# Reading a minibinder interface, one candidate at a time

The starting design was an 84-residue, three-helix minibinder set against a DUF6673 domain-containing protein from Eubacteriales. All structures and binding effects described here were computed, not measured.

Target sequence: MLKIREYEFDFDISAPGDLEKYLHSCEVMAEKEKLAPKMPTDVQDPQYMQDYYKWLSAYCKILTDWIDDVLGDGACNKLLGPKTSLSGLMNVYDDISEAATAQGNAIGQHIRKYMPNRATRRKVKVQK

Starting binder: SLAEIRAFQLRFLLFPAKRIFRHYARRSGGIPNPEIEELIDLFYRLKDRAQEVMAEEEPDTALIVSLFNQMQDALDEISDLVDQ

Predicted starting complex, target first:
Amino acid sequence: MLKIREYEFDFDISAPGDLEKYLHSCEVMAEKEKLAPKMPTDVQDPQYMQDYYKWLSAYCKILTDWIDDVLGDGACNKLLGPKTSLSGLMNVYDDISEAATAQGNAIGQHIRKYMPNRATRRKVKVQK
Amino acid sequence: SLAEIRAFQLRFLLFPAKRIFRHYARRSGGIPNPEIEELIDLFYRLKDRAQEVMAEEEPDTALIVSLFNQMQDALDEISDLVDQ
């Protein structure tokens, strides 16, 4: 069982079917991300709001699909309700990823080496 | 506000970075690839520089846009190298 927020889902990374579903869902998400629009960065661009909408819509769908692929149909709606936001989706993604990583203990320790909170990695900089 | 938009944009850039770096760590099996390691270091230097510029009294908007675009380019390059 995987606990996300107040809910429990029938997911176990040590079950071969769940591992395959998880890895496949991650591959599908990565493929969708390569084809998705990039986040617009220049707020003063006349096209900014149009590009922002296209990016926001595409990325929210990518995350919603991934959450439902991993946890089962309707999971995203159960966790976040009918009104979703990119911030909420990113939070749920992180919660699922951390929980699945914790179940796969050895892989989880290896991955943490490159996360933003690795202070020794941040010391490789040219400024004071 | 513009400052809030910038903070959100930076938060978003860090989000796909976590997935890409997780993919690299999984593929490498703990064996560092020097080219990828340099790009990860560059990504974090760009992030730190962007945070410094954003904290200034009159932040340079064009510089922030450039730094964010370079961060996205670095992530794309890392992703391409990992998939090789």

Binder helix 1 laid Phe8, Phe12 and Phe15 on a largely hydrophobic target surface that included Trp55, Tyr59, Leu86 and Met90. Helix 3 ran along the target's Lys38–Asp42 loop, while helix 2 touched its C-terminal region.

Each candidate was made from the best design so far, called the reference, and replaced it only if predicted to bind better. All mutations were in the binder.

## 1. Gln9→Ile, Phe12→Trp, Arg22→Glu, Arg49→Lys

This variant was predicted to bind less tightly than the reference. Ile9 could not make glutamine's hydrogen bonds to target Tyr48 and the Pro40 backbone. Trp12 added packing on target Met90, Glu22 added a hydrogen bond to target Tyr93, and Lys49 had no lasting contact. The lost bonds may have outweighed these gains, but no mutation was isolated.

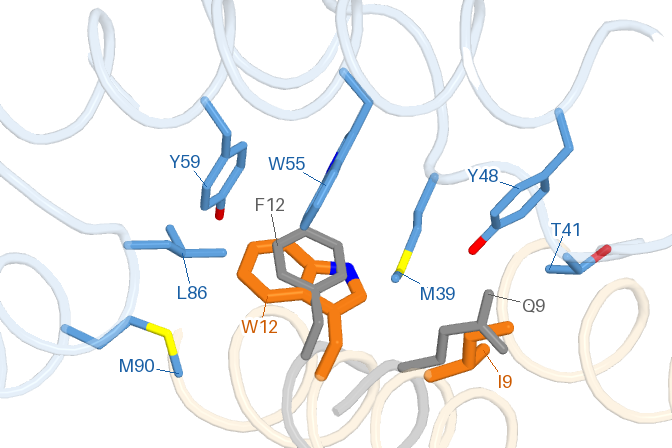
Phe12→Trp and Gln9→Ile near target Met39, Tyr48 and Trp55, with old side chains gray, new ones orange and target residues blue. In every panel, a dashed line is a polar contact in that particular model; the discussion ignores those that don't recur across predictions.

## 2. Asp48→Leu

Asp48→Leu was expected to leave the complex about as stable. This helix 2 aspartate only grazed target Lys125, and leucine found no steady partner, so little seemed at stake.

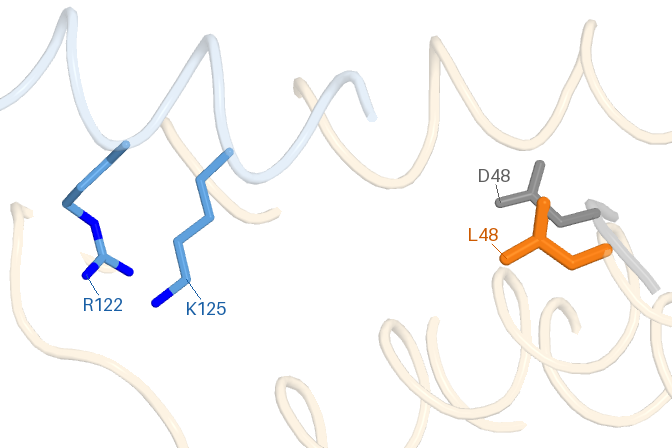
Asp48→Leu beside target Arg122 and Lys125.

## 3. Gln9→Trp

With Gln9→Trp, the binder was expected to bind far less tightly. Tryptophan lay against target Met39, Thr41, Val43 and Tyr48, but both of glutamine's hydrogen bonds disappeared. The binder shifted, and its Arg6 lost a bond to the target's Thr41 backbone. The ring was probably too bulky for a site suited to a slim, polar side chain.

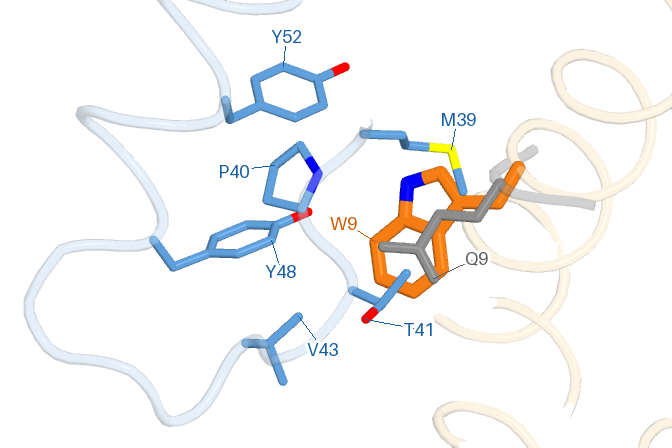
Gln9→Trp among target Met39, Pro40, Thr41, Val43 and Tyr48.

## 4. Asp48→Thr

The Asp48→Thr variant was predicted to bind about as tightly as the reference. Like leucine, threonine gave up the faint contact with target Lys125. Binder Arg6 also lost its hydrogen bond to the target's backbone, suggesting that this bond was dispensable.

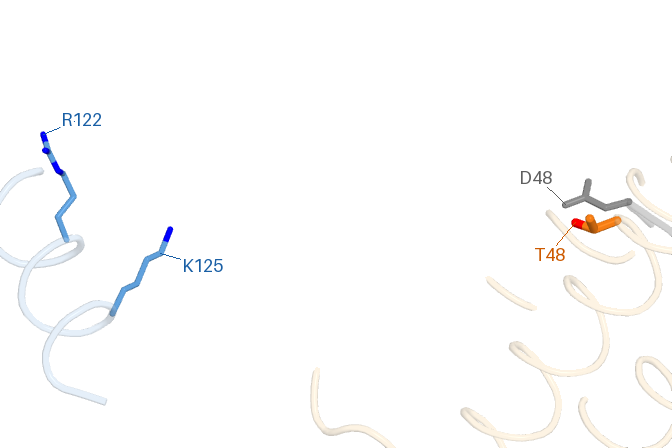
Asp48→Thr beside target Arg122 and Lys125.

## 5. Phe15→Glu, Ala25→Gly, Glu52→Met, Asp83→Tyr

These mutations were expected to weaken the complex greatly. The candidate could not be placed reliably, so its contacts were unknown. Phe15 had nestled among target Tyr59, Leu63, Met90 and Tyr93, where burying a charge would plausibly be costly. However, Asp83's salt bridge to target Lys34 was also forfeited, and glycine may have loosened helix 1.

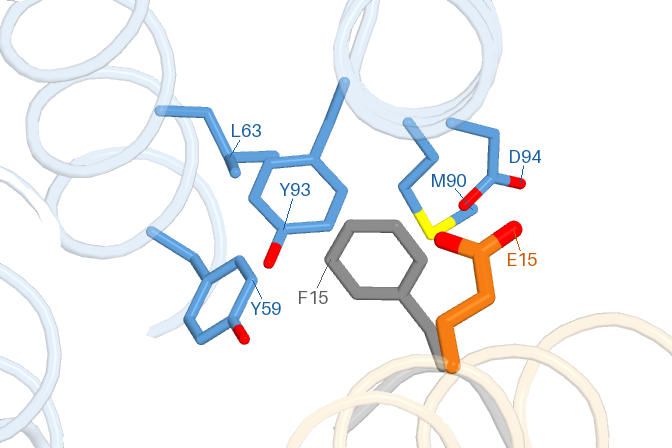
Phe15→Glu, overlaid on the earlier design's pose, near target Tyr59, Leu63, Met90 and Tyr93.

## 6. Ala25→Met

With Ala25→Met, the binder was expected to bind about as tightly. Alanine, late in helix 1, had rested on target Ile111 and Tyr114, whereas methionine made no persistent contact. That patch apparently contributed little.

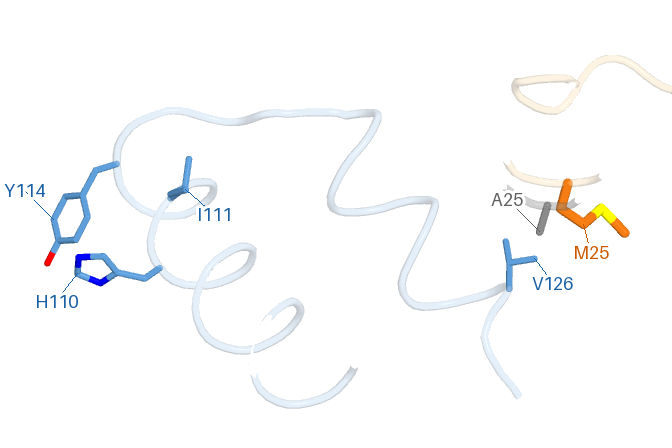
Ala25→Met near target Ile111 and Tyr114.

## 7. Glu52→Met

The Glu52→Met variant roughly matched the reference in predicted affinity. Replacing this helix 2 glutamate removed a glancing contact with target Gln127. On its own, it did not account for the drop in candidate 5.

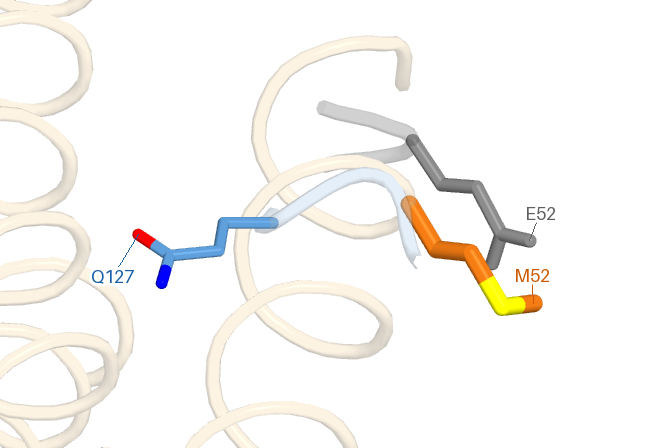
Glu52→Met beside target Gln127.

## 8. Pro16→Arg

Pro16→Arg was expected to strengthen the complex. Proline had scarcely reached target Glu33 and Tyr59; arginine formed a salt bridge with the first and a hydrogen bond with the second. Removing proline may also have steadied helix 1. Other contacts rearranged, with binder His23 gaining target Ala30 and binder Gln9 losing its bond to target Tyr48. This candidate became the reference.

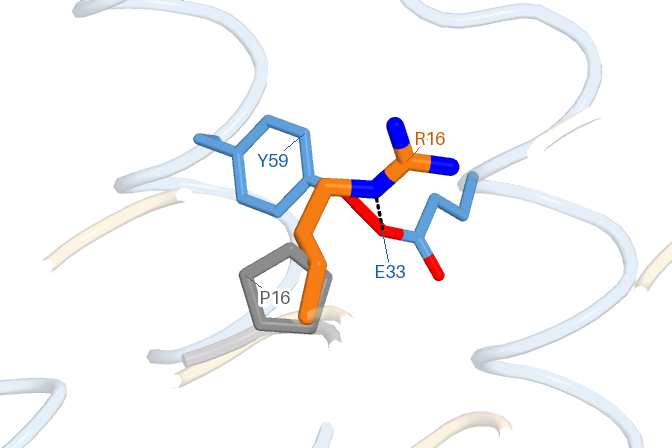
Pro16→Arg with target Glu33 and Tyr59.

## 9. Arg27→Lys

With Arg27→Lys, the binder was expected to hold on about as well. The helix 1 salt bridge to target Glu27 dwindled to a marginal contact with the shorter lysine, suggesting that this pairing added little.

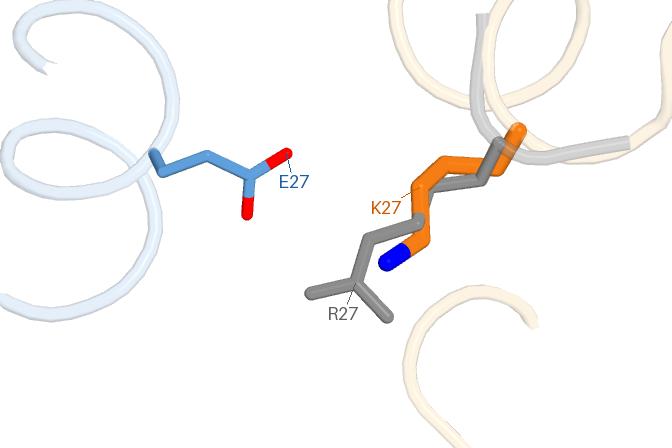
Binder Arg27→Lys opposite target Glu27.

## 10. Ala17→Gly, Lys18→Arg, Arg19→Met, Arg27→Lys

This variant was predicted to bind more tightly than the reference. Met19 kept arginine's packing on target Met29 and Tyr93, and lay against target Glu33 instead of forming a salt bridge. Since binder Arg16 already paired with that glutamate, a neutral neighbor may have eased crowding of positive charges.

Arg18 and Lys27 maintained salt bridges to target Asp94 and Glu27, respectively, Gly17 had no steady contact, and binder Gln9 regained its bond to target Tyr48. No single mutation could be credited, and all four entered the new reference.

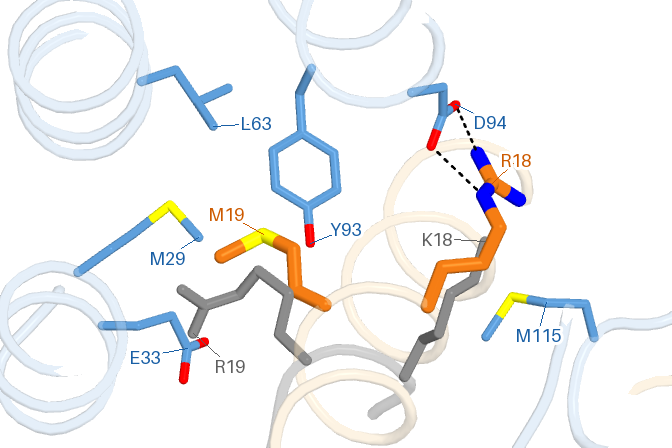
Arg19→Met and Lys18→Arg near target Met29, Glu33, Tyr93 and Asp94.

## 11. Asp83→Ser

Asp83→Ser was expected to leave binding essentially unchanged. At the end of helix 3, a salt bridge to target Lys34 became a hydrogen bond, apparently an adequate substitute.

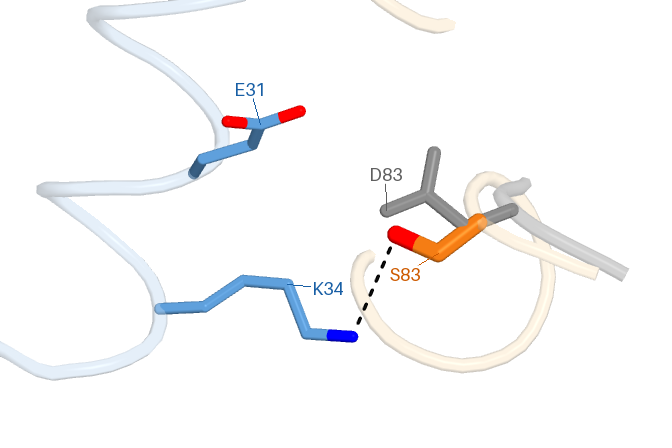
Asp83→Ser near target Glu31 and Lys34.

## 12. Ala25→Leu, Asp41→Glu, Asp76→Thr, Asp80→Ser

With these mutations, the binder was expected to bind about as tightly. Thr76 gave up helix 3's salt bridge to target Lys38, and the other three positions had little or no contact before or after. Exposed salt bridges compete with water, which may explain the tolerance.

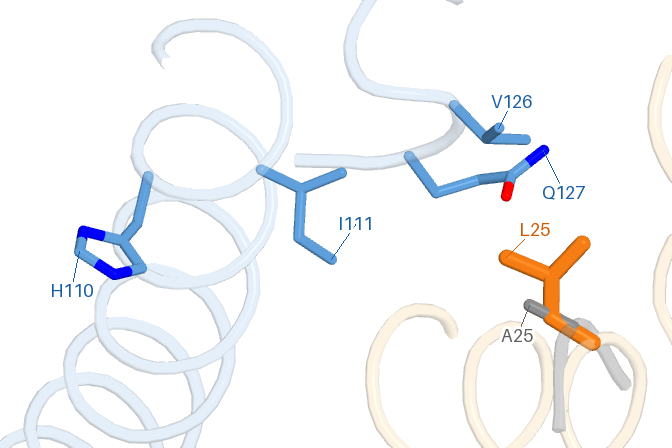
Ala25→Leu near target His110 and Ile111.

## 13. Gly30→Lys, Ile40→Leu, Val65→Ser, Gln72→Phe

This variant had a lower predicted affinity than the reference. Phe72 traded a hydrogen bond to the target's Met39 backbone for packing on target Lys38 and Met39. Ser65 gained a bond to the target's Thr41 backbone but lost valine's contact with target Asp42. Binder positions 30 and 40 stayed off the interface, making the helix 3 pair the likelier cause.

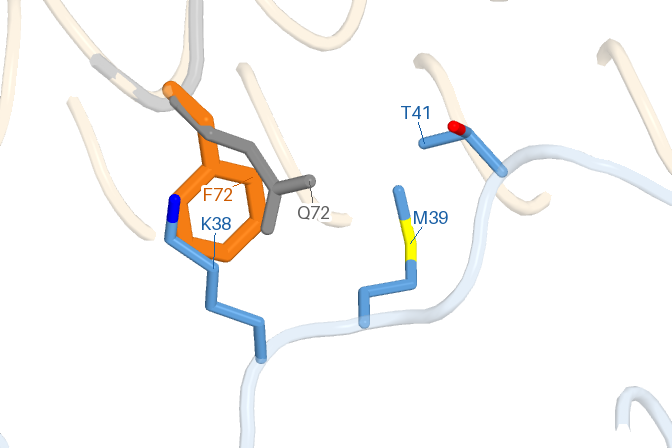
Gln72→Phe beside target Lys38, Met39 and Thr41.

## 14. Phe8→Leu, Arg18→Leu, Phe21→Tyr, Tyr44→Asn

These mutations were expected to weaken the complex. The smaller Leu8 lost the ring's packing on target Trp55, Leu86 and Met90, and Leu18 could not form a salt bridge with target Asp94. Either loss could have mattered; binder positions 21 and 44 had no stable contacts.

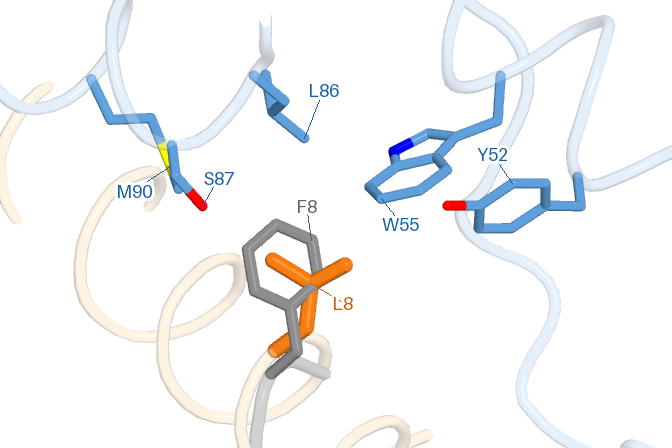
Phe8→Leu near target Trp55, Leu86 and Met90.

## 15. Arg11→Asn, Leu13→Tyr, Phe21→Ala, Phe68→Arg

With this set, the binder was expected to bind far less tightly. The short Asn11 lost arginine's hydrogen bonds to target Ser87 and Asn91, and binder Phe8 came away from target Leu86 and Met90. Tyr13 and Arg68 still touched the target's loop, while position 21 remained unengaged. Losing Arg11 was a plausible but unisolated cause.

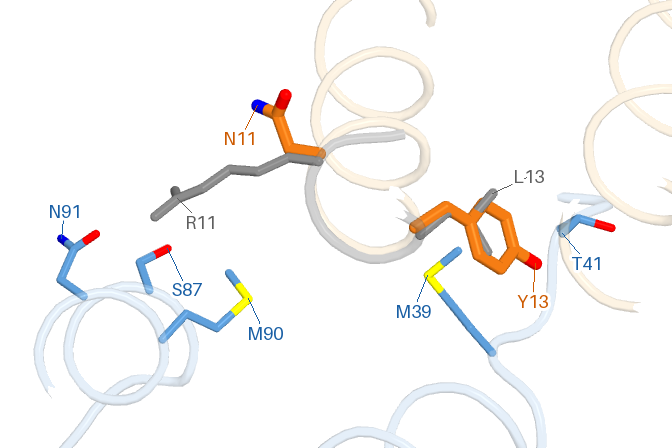
Arg11→Asn and Leu13→Tyr with target Met39, Thr41, Ser87 and Asn91.

## 16. Phe12→Leu, Arg18→Ile, Ile40→Thr, Asp76→Leu

This variant was predicted to bind much more weakly than the reference. Leu12 lost target Tyr59 and settled on target Leu86 and Met90, while binder Phe8 lost its packing. Ile18 and Leu76 removed salt bridges to target Asp94 and Lys38, and Thr40 had no steady partner. Disturbed aromatic packing and lost charge pairs may have compounded each other.

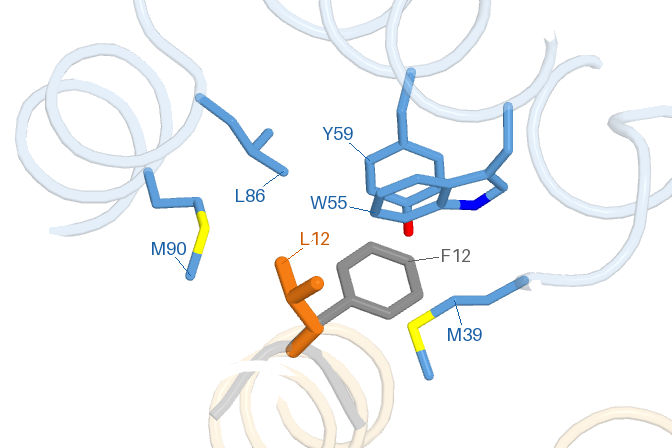
Phe12→Leu among target Trp55, Tyr59, Leu86 and Met90.

## 17. Phe12→Trp

Phe12→Trp was expected to leave the complex about as strong. Tryptophan kept target Met39, Trp55 and Tyr59 and added Leu86 and Met90, but binder Phe8 lost target Trp55 and Met90. The larger ring seemed mainly to redistribute packing. This hinted that candidate 1 suffered from its other mutations, although its reference differed.

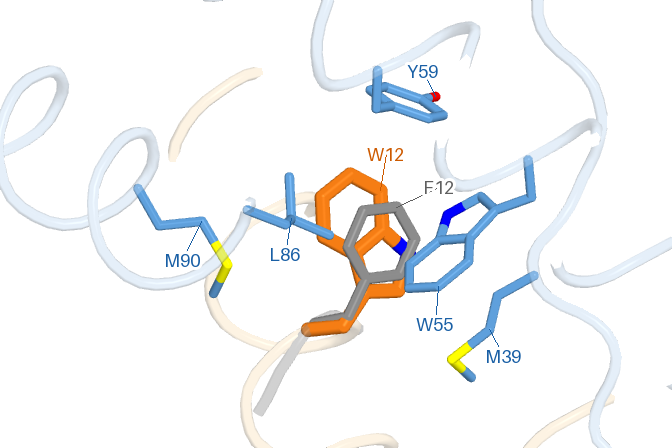
Phe12→Trp among target Met39, Trp55, Tyr59, Leu86 and Met90.

## 18. Gln72→Val

With Gln72→Val, the binder was expected to bind about as tightly. Valine lost the hydrogen bond to the target's Met39 backbone and only brushed target Lys38. Losing that bond alone therefore seemed insufficient to explain candidate 13.

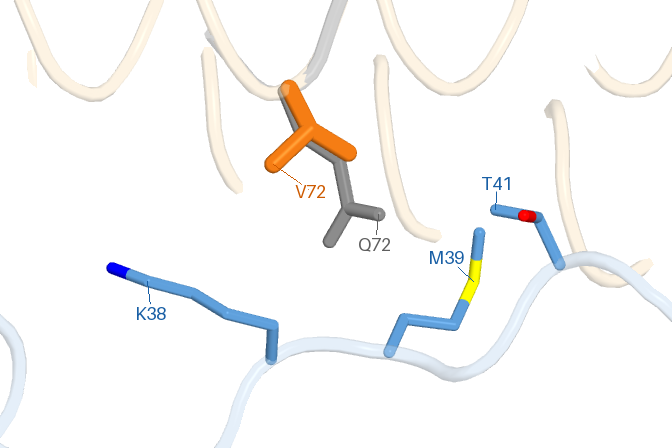
Gln72→Val beside target Lys38, Met39 and Thr41.

## The final design and what the target favored

Candidate 10 was the best overall, with far better predicted binding than the start. It carried Pro16→Arg, Ala17→Gly, Lys18→Arg, Arg19→Met and Arg27→Lys.

Final binder: SLAEIRAFQLRFLLFRGRMIFRHYARKSGGIPNPEIEELIDLFYRLKDRAQEVMAEEEPDTALIVSLFNQMQDALDEISDLVDQ

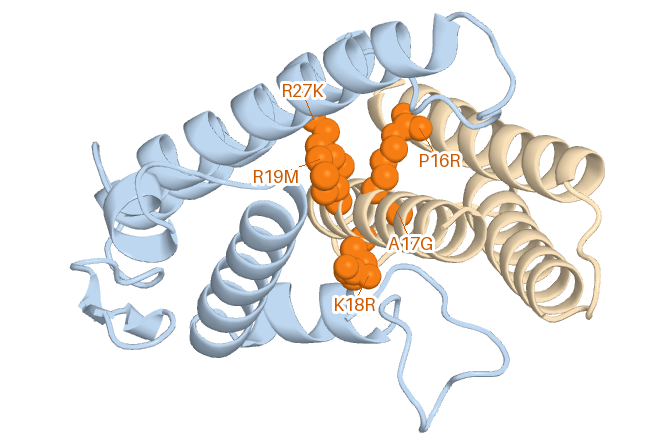
The final complex, with the target pale blue, the binder pale orange and side chains that differ from the start as orange spheres.

The predictions favored an interface carried by binder helix 1. Aromatic rings at positions 8, 12 and 15 covered the hydrophobic surface, while Gln9 and Arg11 supplied hydrogen bonds. Arginine at 16, reaching target Glu33 and Tyr59, was the only gain traced to a single mutation. The best design combined it with a positive charge at 18, facing target Asp94, and a flexible hydrophobic side chain at 19.

Binder positions 25, 27, 48, 52, 72 and 83 tolerated the single substitutions tried, without predicted benefit. The predictions argued against a bulky ring at 9 and, less directly because the mutations came in groups, against leucine at 8 or 12, a short side chain at 11, a negative charge at 15, a hydrophobic residue at 18, or serine at 65 together with phenylalanine at 72.